Scientist: The surface this nanobody covers on Elongin-B, from Neoptera, combines hydrophobic side chains on strands and loops with several acidic loop residues.

The target sequence is: MMDVFLMIRRKKLTIFTDAKDTTTVLELKKMIEGILKVPPPSQMLFNKDSQLMEDEKTLAEYGLTSATAKAQSPAPIGLALRKENGEFEALDLTPYSAPPDLPDVMKSQETNGQEQMDQH

The starting nanobody is: QVQLVESGGGLVQAGGSLRLSCAASGFTSRYYGMAWFRRAPGKEREFVAYIMYFTGFTEYTDSVKGRFTISRDHAKNTVSLQMNSLRPEDTAVYYCAKLVLSPQGSKKYWGQGTRVTVSA

Predicted complex (target, then binder):
């Protein structure tokens, strides 16, 4: 049982936290629920390889170990939330680099609109 | 290919009940939701009810809470919507949808719809 250090990201949100490599994905979602007040069924978590992290599996099963998830270099986990219309938003992995300069009228332009397209 | 076949729509008087059913095929993932949406005349399609098929977690739009119940039958591979205390404003075409989780959000697979008419 080894400490792992995580950087959970959604859009501009970043949560730094620690866990154990034996922590389950569901347990991590419960920690996120304590912070964001979003229940686990309304959360999707993705590791750096864009794998959907399944509730019953451990962080170690997704490559989150003391060697890859260090305090000085936390492992990234992408977070996507379920919208008011029952659908999940797309994972938005805003790059670490600064965004381009914003126009005067520009604010966060993310929309929670419903999508009806079938995509494959 | 995912195929969704709705049934159970019809004409009912206000205060009555209907049970919609959705038979689905092509399930290969345990991480998906099933939902009901509806489209009233002259309106956009709106969310009604959601169930995460594997866990049984449900959520409802406010206007149907306490009146509608979404449920699943693993043996028949079906999802149902029990609609009680129906009102004329519940008149719509009801669509079953499968919501598959991906990094691009929920991918939607739509049924053809079943018409529900609630007369005063």
């Amino acid at each position: 049982m080894m400490d792992v250090f995580l950087m959970i990201r959604r859009k501009k949100l970043t949560i730094f936290t620690d866990a154990k490599d034996t922590t389950t994905v569901l347990e991590l979602k419960k920690m996120i629920e304590g912070i964001l007040k979003v229940p686990p069924p309304s959360q999707m978590l993705f590791n750096k390889d864009s794998q959907l992290m399944e509730d019953e599996k451990t962080l170690a099963e997704y490559g989150l170990t003391s060697a890859t998830a260090k305090a000085q270099s936390p492992a990234p986990i992408g977070l996507a939330l379920r919208k008011e219309n029952g659908e999940f938003e797309a994972l938005d992995l805003t790059p670490y680099s600064a965004p381009p300069d914003l126009p005067d009228v520009m604010k966060s332009q993310e929309t929670n609109g419903q999508e009806q397209m079938d995509q494959h | 290919q995912v195929q969704l076949v709705e049934s159970g729509g019809g004409l009912v008087q206000a205060g009555g009940s209907l049970r919609l059913s959705c038979a689905a095929s092509g399930f290969t993932s345990r991480y998906y939701g099933m939902a009901w949406f509806r489209r009233a005349p002259g309106k956009e399609r709106e969310f009604v009810a959601y169930i995460m098929y594997f866990t049984g977690f449900t959520e409802y739009t406010d206007s149907v809470k306490g009146r509608f119940t979404i449920s699943r039958d693993h043996a028949k591979n079906t999802v149902s919507l029990q609609m009680n205390s129906l009102r004329p404003e519940d008149t719509a075409v009801y669509y079953c949808a499968k919501l598959v989780l991906s990094p691009q959000g929920s991918k939607k697979y739509w049924g053809q719809g079943t018409r529900v008419t609630v007369s005063a």

Numbering runs sequentially along each chain rather than following an antibody scheme. What is our evidence?

Colleague: Every structure and outcome we discuss is computed, and none is measured. Each candidate is compared with the baseline, meaning the best design so far.

Scientist: What does Tyr109His do in the binder's CDR3?

Colleague: It ranks about the same as the start, which remains the baseline. Neither ring makes a steady contact with the target, which probably explains the indifference.

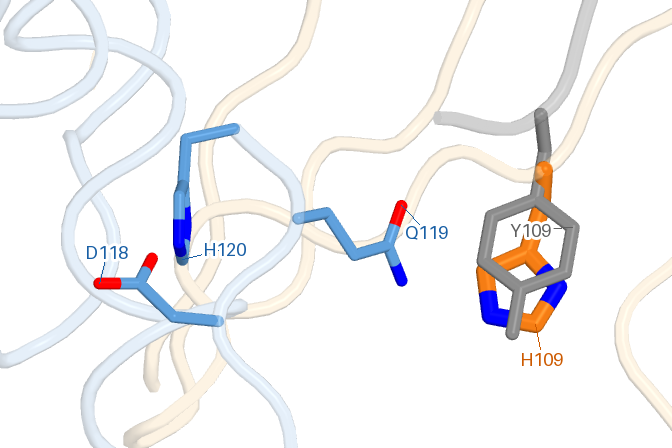
Tyr109His is shown with target Asp118, Gln119 and His120, with the old side chain gray, the new one orange and target residues blue. These views use one predicted model apiece and draw its polar contacts as dashes; the description keeps to bonds found in a majority of the models.

Scientist: And Phe57Leu, in CDR2?

Colleague: That candidate ranks far better and becomes the baseline. Both side chains rest against target Pro41, but the surroundings shift. Binder Tyr50 now reaches that proline too, while target Asp55 gains a hydrogen bond from binder Tyr31 and contact with binder Thr55. The binder's Arg30 and Glu59 lose salt bridges to target Glu56 and Arg82, respectively. The smaller leucine may let CDR2 settle more snugly.

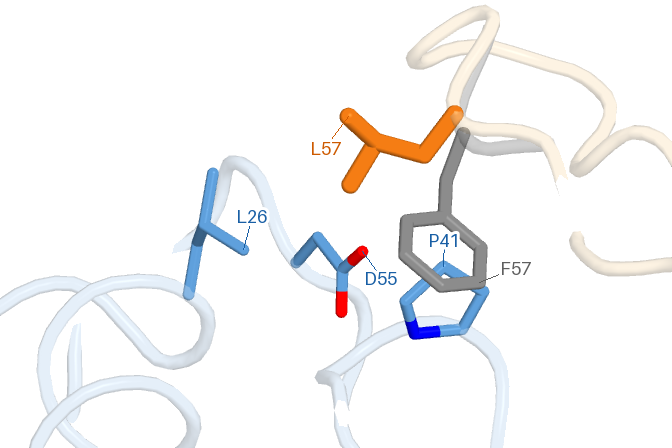
Phe57Leu is shown with target Leu26, Pro41 and Asp55, with the old binder laid onto the new pose.

Scientist: How does Ser106Tyr fare in CDR3?

Colleague: It underperforms badly in silico. The serine lies against target Phe88 and hydrogen-bonds to its backbone. With tyrosine, no reliable placement of the binder emerges. I infer that a short side chain can bring its hydroxyl to that backbone where a bulky ring cannot.

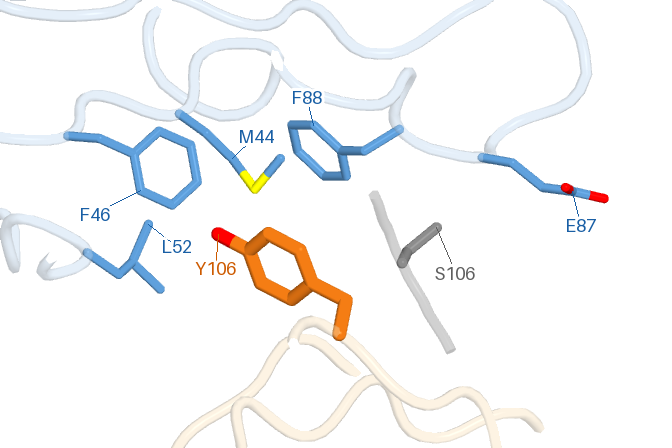
Ser106Tyr is laid onto the earlier pose beside target Met44, Phe46, Leu52, Glu87 and Phe88.

Scientist: What about Tyr31His, in CDR1?

Colleague: The ranking hardly moves, so tyrosine stays. Histidine keeps the packing against target Leu52 and Glu54 but drops the hydrogen bond to target Asp55, suggesting that this bond contributes little.

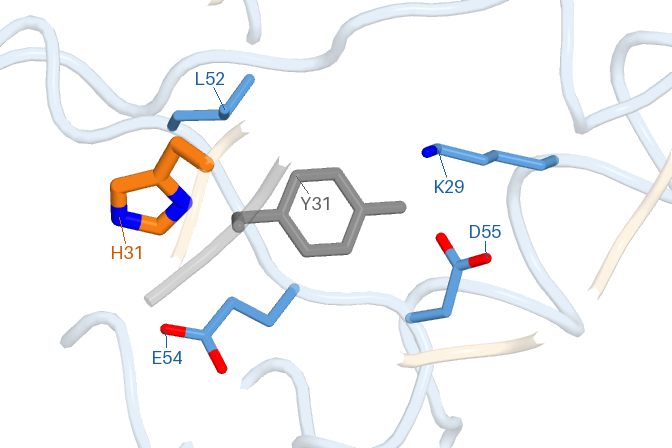
Tyr31His appears with target Lys29, Leu52, Glu54 and Asp55.

Scientist: What happens with Met52Thr, in CDR2?

Colleague: The swap is computed to be favorable and joins Leu57 in the baseline. Methionine only grazes target Pro41 and Asp55, whereas threonine sits against the proline. Binder Thr55 gains a hydrogen bond to target Asp55, binder Tyr31 moves its own to target Glu54, and the binder's framework Phe47 meets target Arg82. A compact side chain plausibly lets these neighbors fit better.

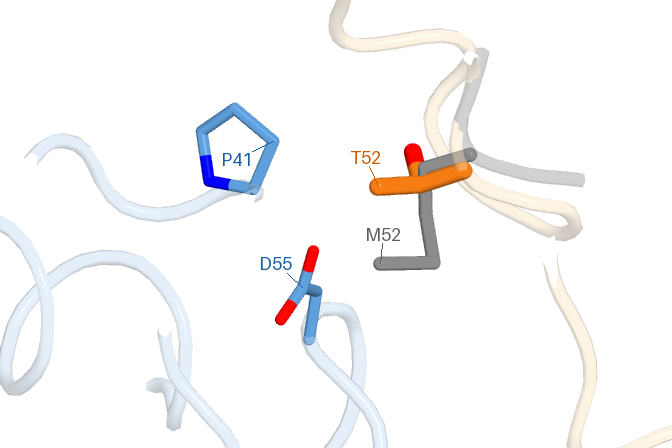
Met52Thr is drawn with target Pro41 and Asp55.

Scientist: And Thr52Trp at that same position?

Colleague: It ranks far worse. Tryptophan touches target Pro41 and Phe88 and even hydrogen-bonds to the proline's backbone. However, binder Tyr50 loses its contact with both residues, and binder Phe47 leaves target Arg82. The large indole seems to make its contacts at its neighbors' expense.

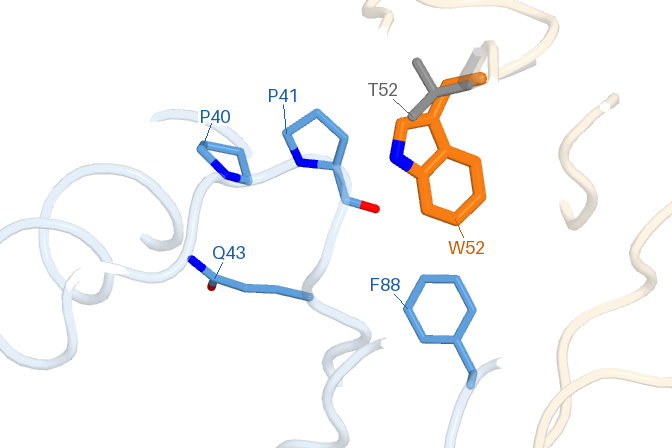
Thr52Trp is shown with target Pro40, Pro41, Gln43 and Phe88.

Scientist: How does Leu99Thr, in CDR3, compare?

Colleague: It is computed to be strongly unfavorable. Leucine only brushes target Gly86 and Glu87, yet the threonine candidate has no dependable docking arrangement. Those light contacts don't explain the result. Perhaps leucine supports the shape of CDR3.

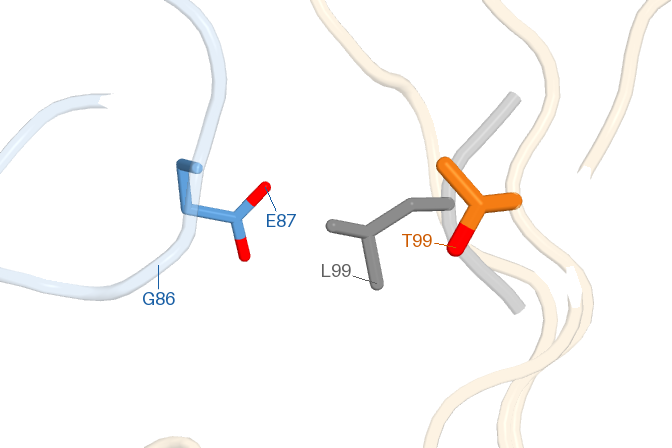
Leu99Thr appears with target Gly86 and Glu87.

Scientist: Back in CDR1, what does Tyr31Trp give?

Colleague: This candidate ranks worse. Tryptophan still covers target Leu52 and Glu54 but lacks tyrosine's hydrogen bond to the glutamate. Since histidine manages without such a bond, the added bulk is the likelier cause.

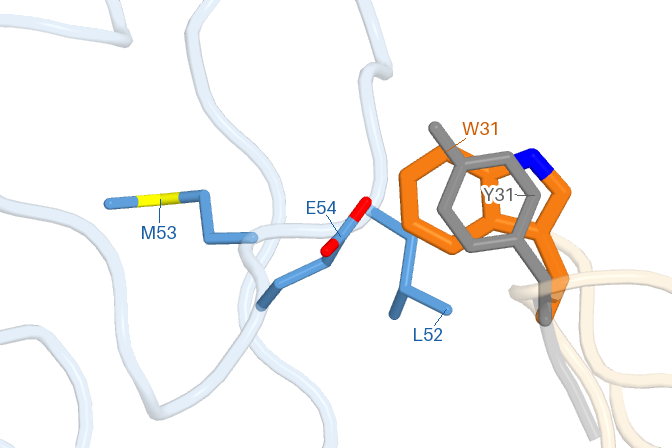
Tyr31Trp is drawn with target Leu52, Met53 and Glu54.

Scientist: What about Ser102Tyr, in CDR3?

Colleague: In silico it underperforms by a wide margin. Serine has only glancing contact with target Met44 and Phe46, and with tyrosine the complex cannot be modelled confidently. There may be too little room for a ring where this loop approaches the target's strand.

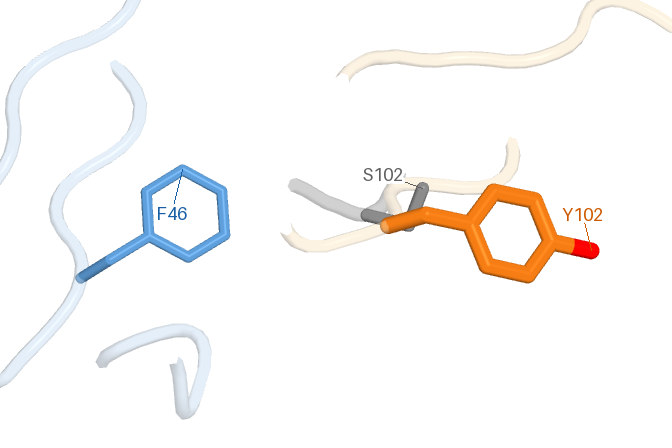
Ser102Tyr is shown with target Phe46.

Scientist: And Leu57Tyr, in CDR2?

Colleague: It ranks far below the baseline. Leucine at this stage contacts target Leu26 and Pro41, while tyrosine keeps only the proline. Binder Glu59 also comes away from target Pro39 and Pro41. Together with the phenylalanine result, this suggests that the spot suits a branched aliphatic side chain better than a rigid aromatic ring.

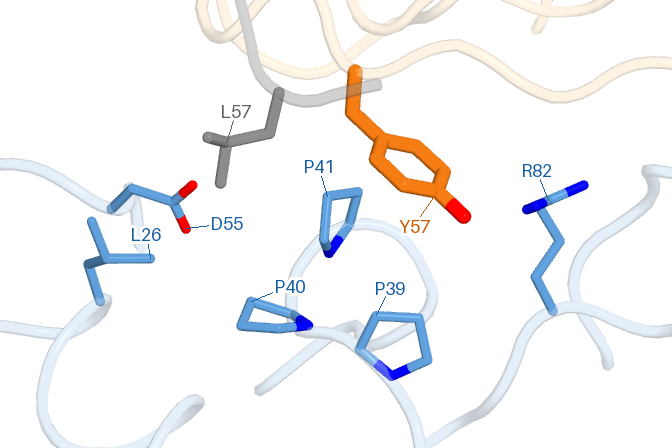
Leu57Tyr appears with target residues including Leu26, Pro39 and Pro41.

Scientist: What does Gln104Asp do in CDR3?

Colleague: That swap is computed to be highly unfavorable. Both residues merely skim target Ala90, so the contacts offer no explanation. An added negative charge might be unwelcome near this acidic surface, or aspartate might alter the loop's shape.

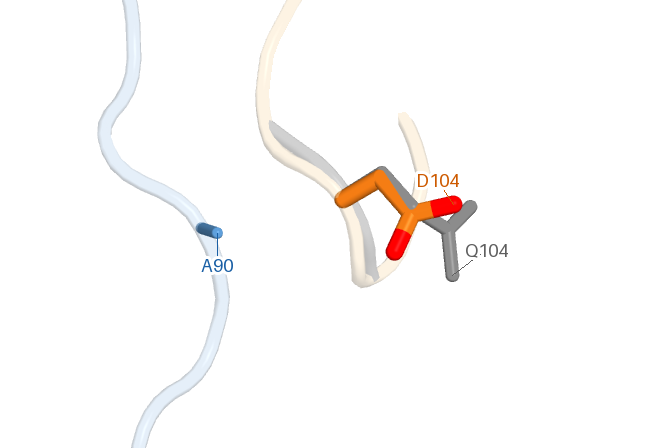
Gln104Asp is drawn with target Ala90.

Scientist: How about Tyr50Val, in CDR2?

Colleague: It ranks far worse. Tyrosine spans target Pro41, Arg82 and Phe88, and with valine the binder's position becomes uncertain. A broad aromatic side chain can lie against proline, arginine and another ring at once, whereas valine is probably too short to bridge them.

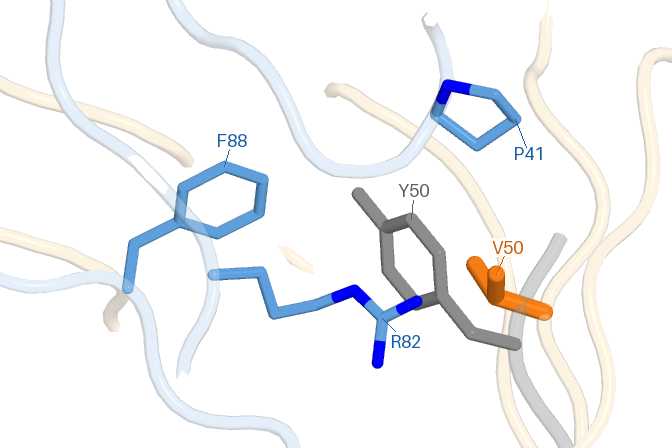
Tyr50Val is shown with target Pro41, Arg82 and Phe88.

Scientist: What is the result for Pro103Tyr, in CDR3?

Colleague: The candidate underperforms severely in silico. Proline nestles against target Phe46 while its backbone hydrogen-bonds to that of target Leu91. Tyrosine yields no trustworthy model of the complex. With the two main chains so close, a large ring likely has nowhere to go.

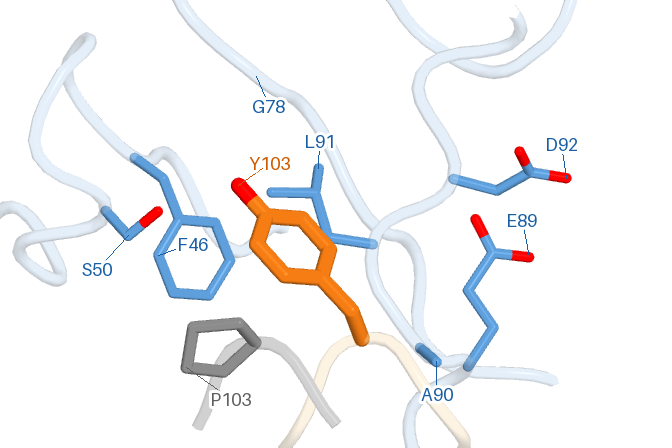
Pro103Tyr is laid onto the earlier pose with target residues including Phe46, Ala90 and Leu91.

Scientist: And Phe54Gly, in CDR2?

Colleague: It outperforms the baseline in silico and is carried forward with Leu57 and Thr52. Phenylalanine scarcely reaches target Glu54 and Glu56, glycine makes no lasting contact, and binder Tyr31 loses its hydrogen bond to target Glu54. No new contact accounts for the gain. Removing a hydrophobic ring beside two carboxylates may help, as may glycine's freedom to turn the backbone.

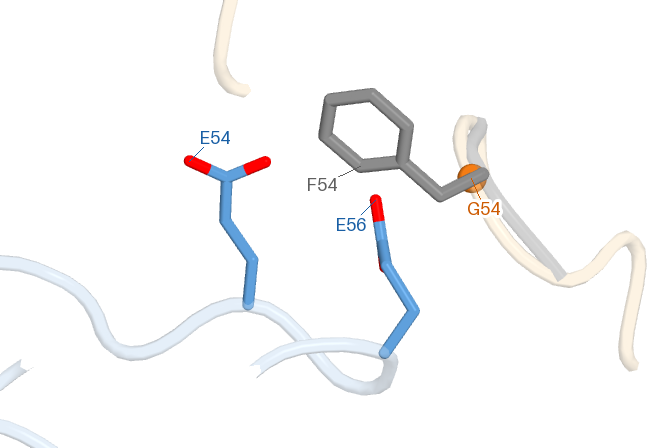
Phe54Gly appears with target Glu54 and Glu56.

Scientist: How does Leu101Ile fare in CDR3?

Colleague: It ranks far worse. Both isomers contact the hydrophobic cluster of target Met44, Leu52 and Phe88, so the partners alone don't explain it. Isoleucine branches closer to the backbone, which could spoil the fit or strain the loop.

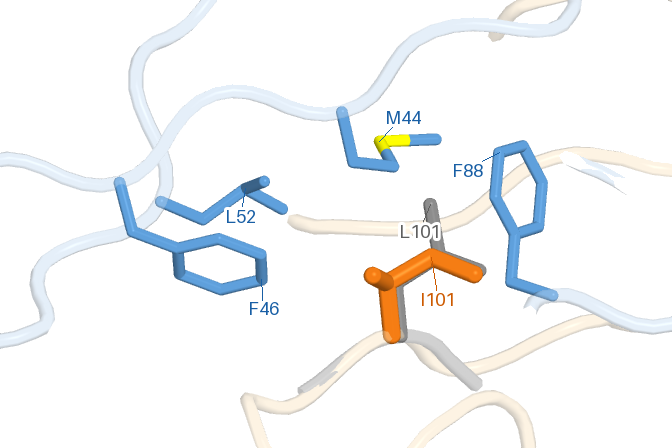
Leu101Ile is drawn with target Met44, Phe46, Leu52 and Phe88.

Scientist: What about Tyr31Ala, in CDR1?

Colleague: It comes out roughly level, and the baseline keeps tyrosine. The ring lies across target Leu52 and Glu54, while alanine just grazes the leucine. That packing therefore looks dispensable, consistent with tryptophan's penalty arising from excess size.

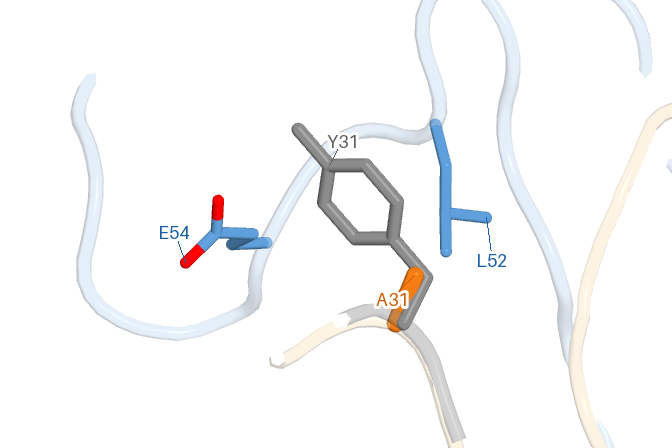
Tyr31Ala is shown with target Leu52 and Glu54.

Scientist: What does Leu101Met give in CDR3?

Colleague: It is computed to be very unfavorable. Methionine retains leucine's contacts with target Met44, Leu52 and Phe88, and binder Glu59 even regains its salt bridge to target Arg82. The cost isn't evident from these contacts, but a flexible, unbranched chain may fill the site less well.

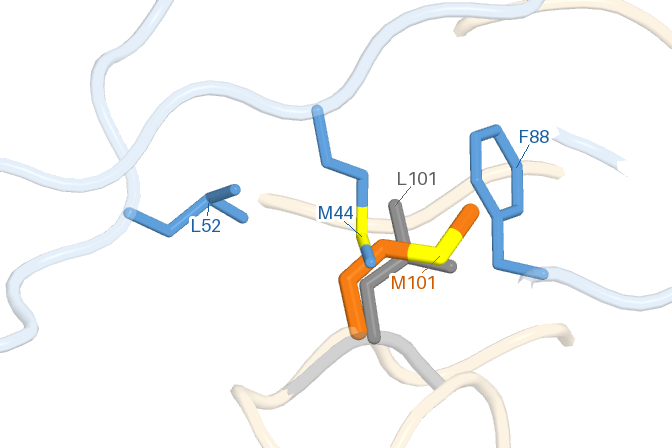
Leu101Met appears with target Met44, Leu52 and Phe88.

Scientist: And Leu101Val?

Colleague: Valine also underperforms heavily in silico. It keeps target Met44 and Phe88 but no longer reaches target Leu52. Alongside isoleucine and methionine, this implies that being hydrophobic is insufficient here, and that leucine's length and branching both matter.

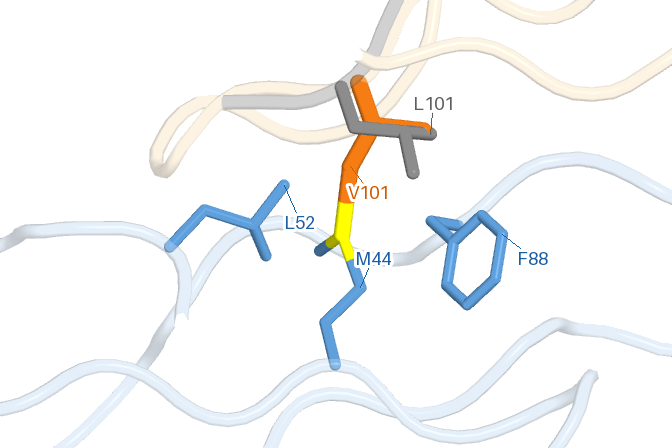
Leu101Val is drawn with target Met44, Leu52 and Phe88.

Scientist: How does Pro103Ala compare, in the same loop?

Colleague: It ranks on a par with the baseline, so proline stays. Alanine preserves the contact with target Phe46 and the backbone hydrogen bond to target Leu91, and also rests against that leucine. Given the tyrosine result, small size seems to matter more than proline's rigidity.

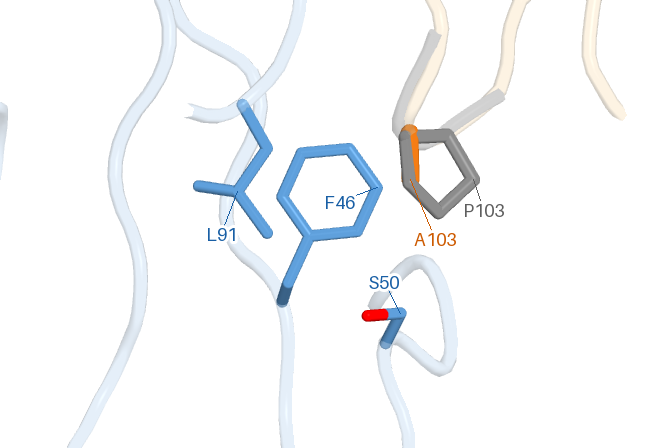
Pro103Ala is shown with target Phe46, Ser50 and Leu91.

Scientist: Which design is best overall?

Colleague: Met52Thr + Phe54Gly + Phe57Leu, with all its swaps in CDR2. It ranks far better than the start, and its interface is predicted with confidence.

Its sequence is: QVQLVESGGGLVQAGGSLRLSCAASGFTSRYYGMAWFRRAPGKEREFVAYITYGTGLTEYTDSVKGRFTISRDHAKNTVSLQMNSLRPEDTAVYYCAKLVLSPQGSKKYWGQGTRVTVSA

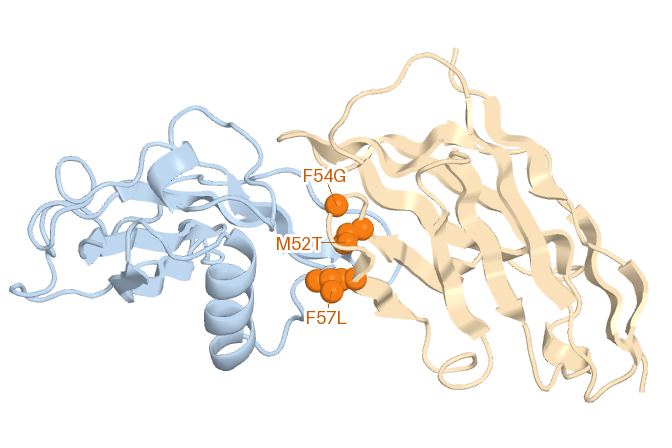
The whole final complex shows the target in pale blue and the binder in pale orange, with orange spheres marking Met52Thr + Phe54Gly + Phe57Leu.

Scientist: So what does this target want from a binder?

Colleague: In CDR3, the predictions favor leucine specifically at binder position 101, against target Met44, Leu52 and Phe88. They favor proline or alanine at binder 103, beside target Phe46 and bonded to the backbone of target Leu91, and serine at binder 106, bonded to the backbone of target Phe88. Binder Lys108 forms a salt bridge with target Glu87, though no swap tests its value.

In CDR2, they favor the binder's aromatic Tyr50 across target Pro41, Arg82 and Phe88, with its compact Thr52 and aliphatic Leu57 gathered around that proline, and glycine over phenylalanine at binder 54. In CDR1, position 31 accepts tyrosine, histidine or alanine.

They argue against large rings at binder 52, 57, 102, 103 and 106, and against tryptophan at 31. They also disfavor threonine at binder 99 and aspartate at 104, so a residue that hardly meets the target is not necessarily free to change.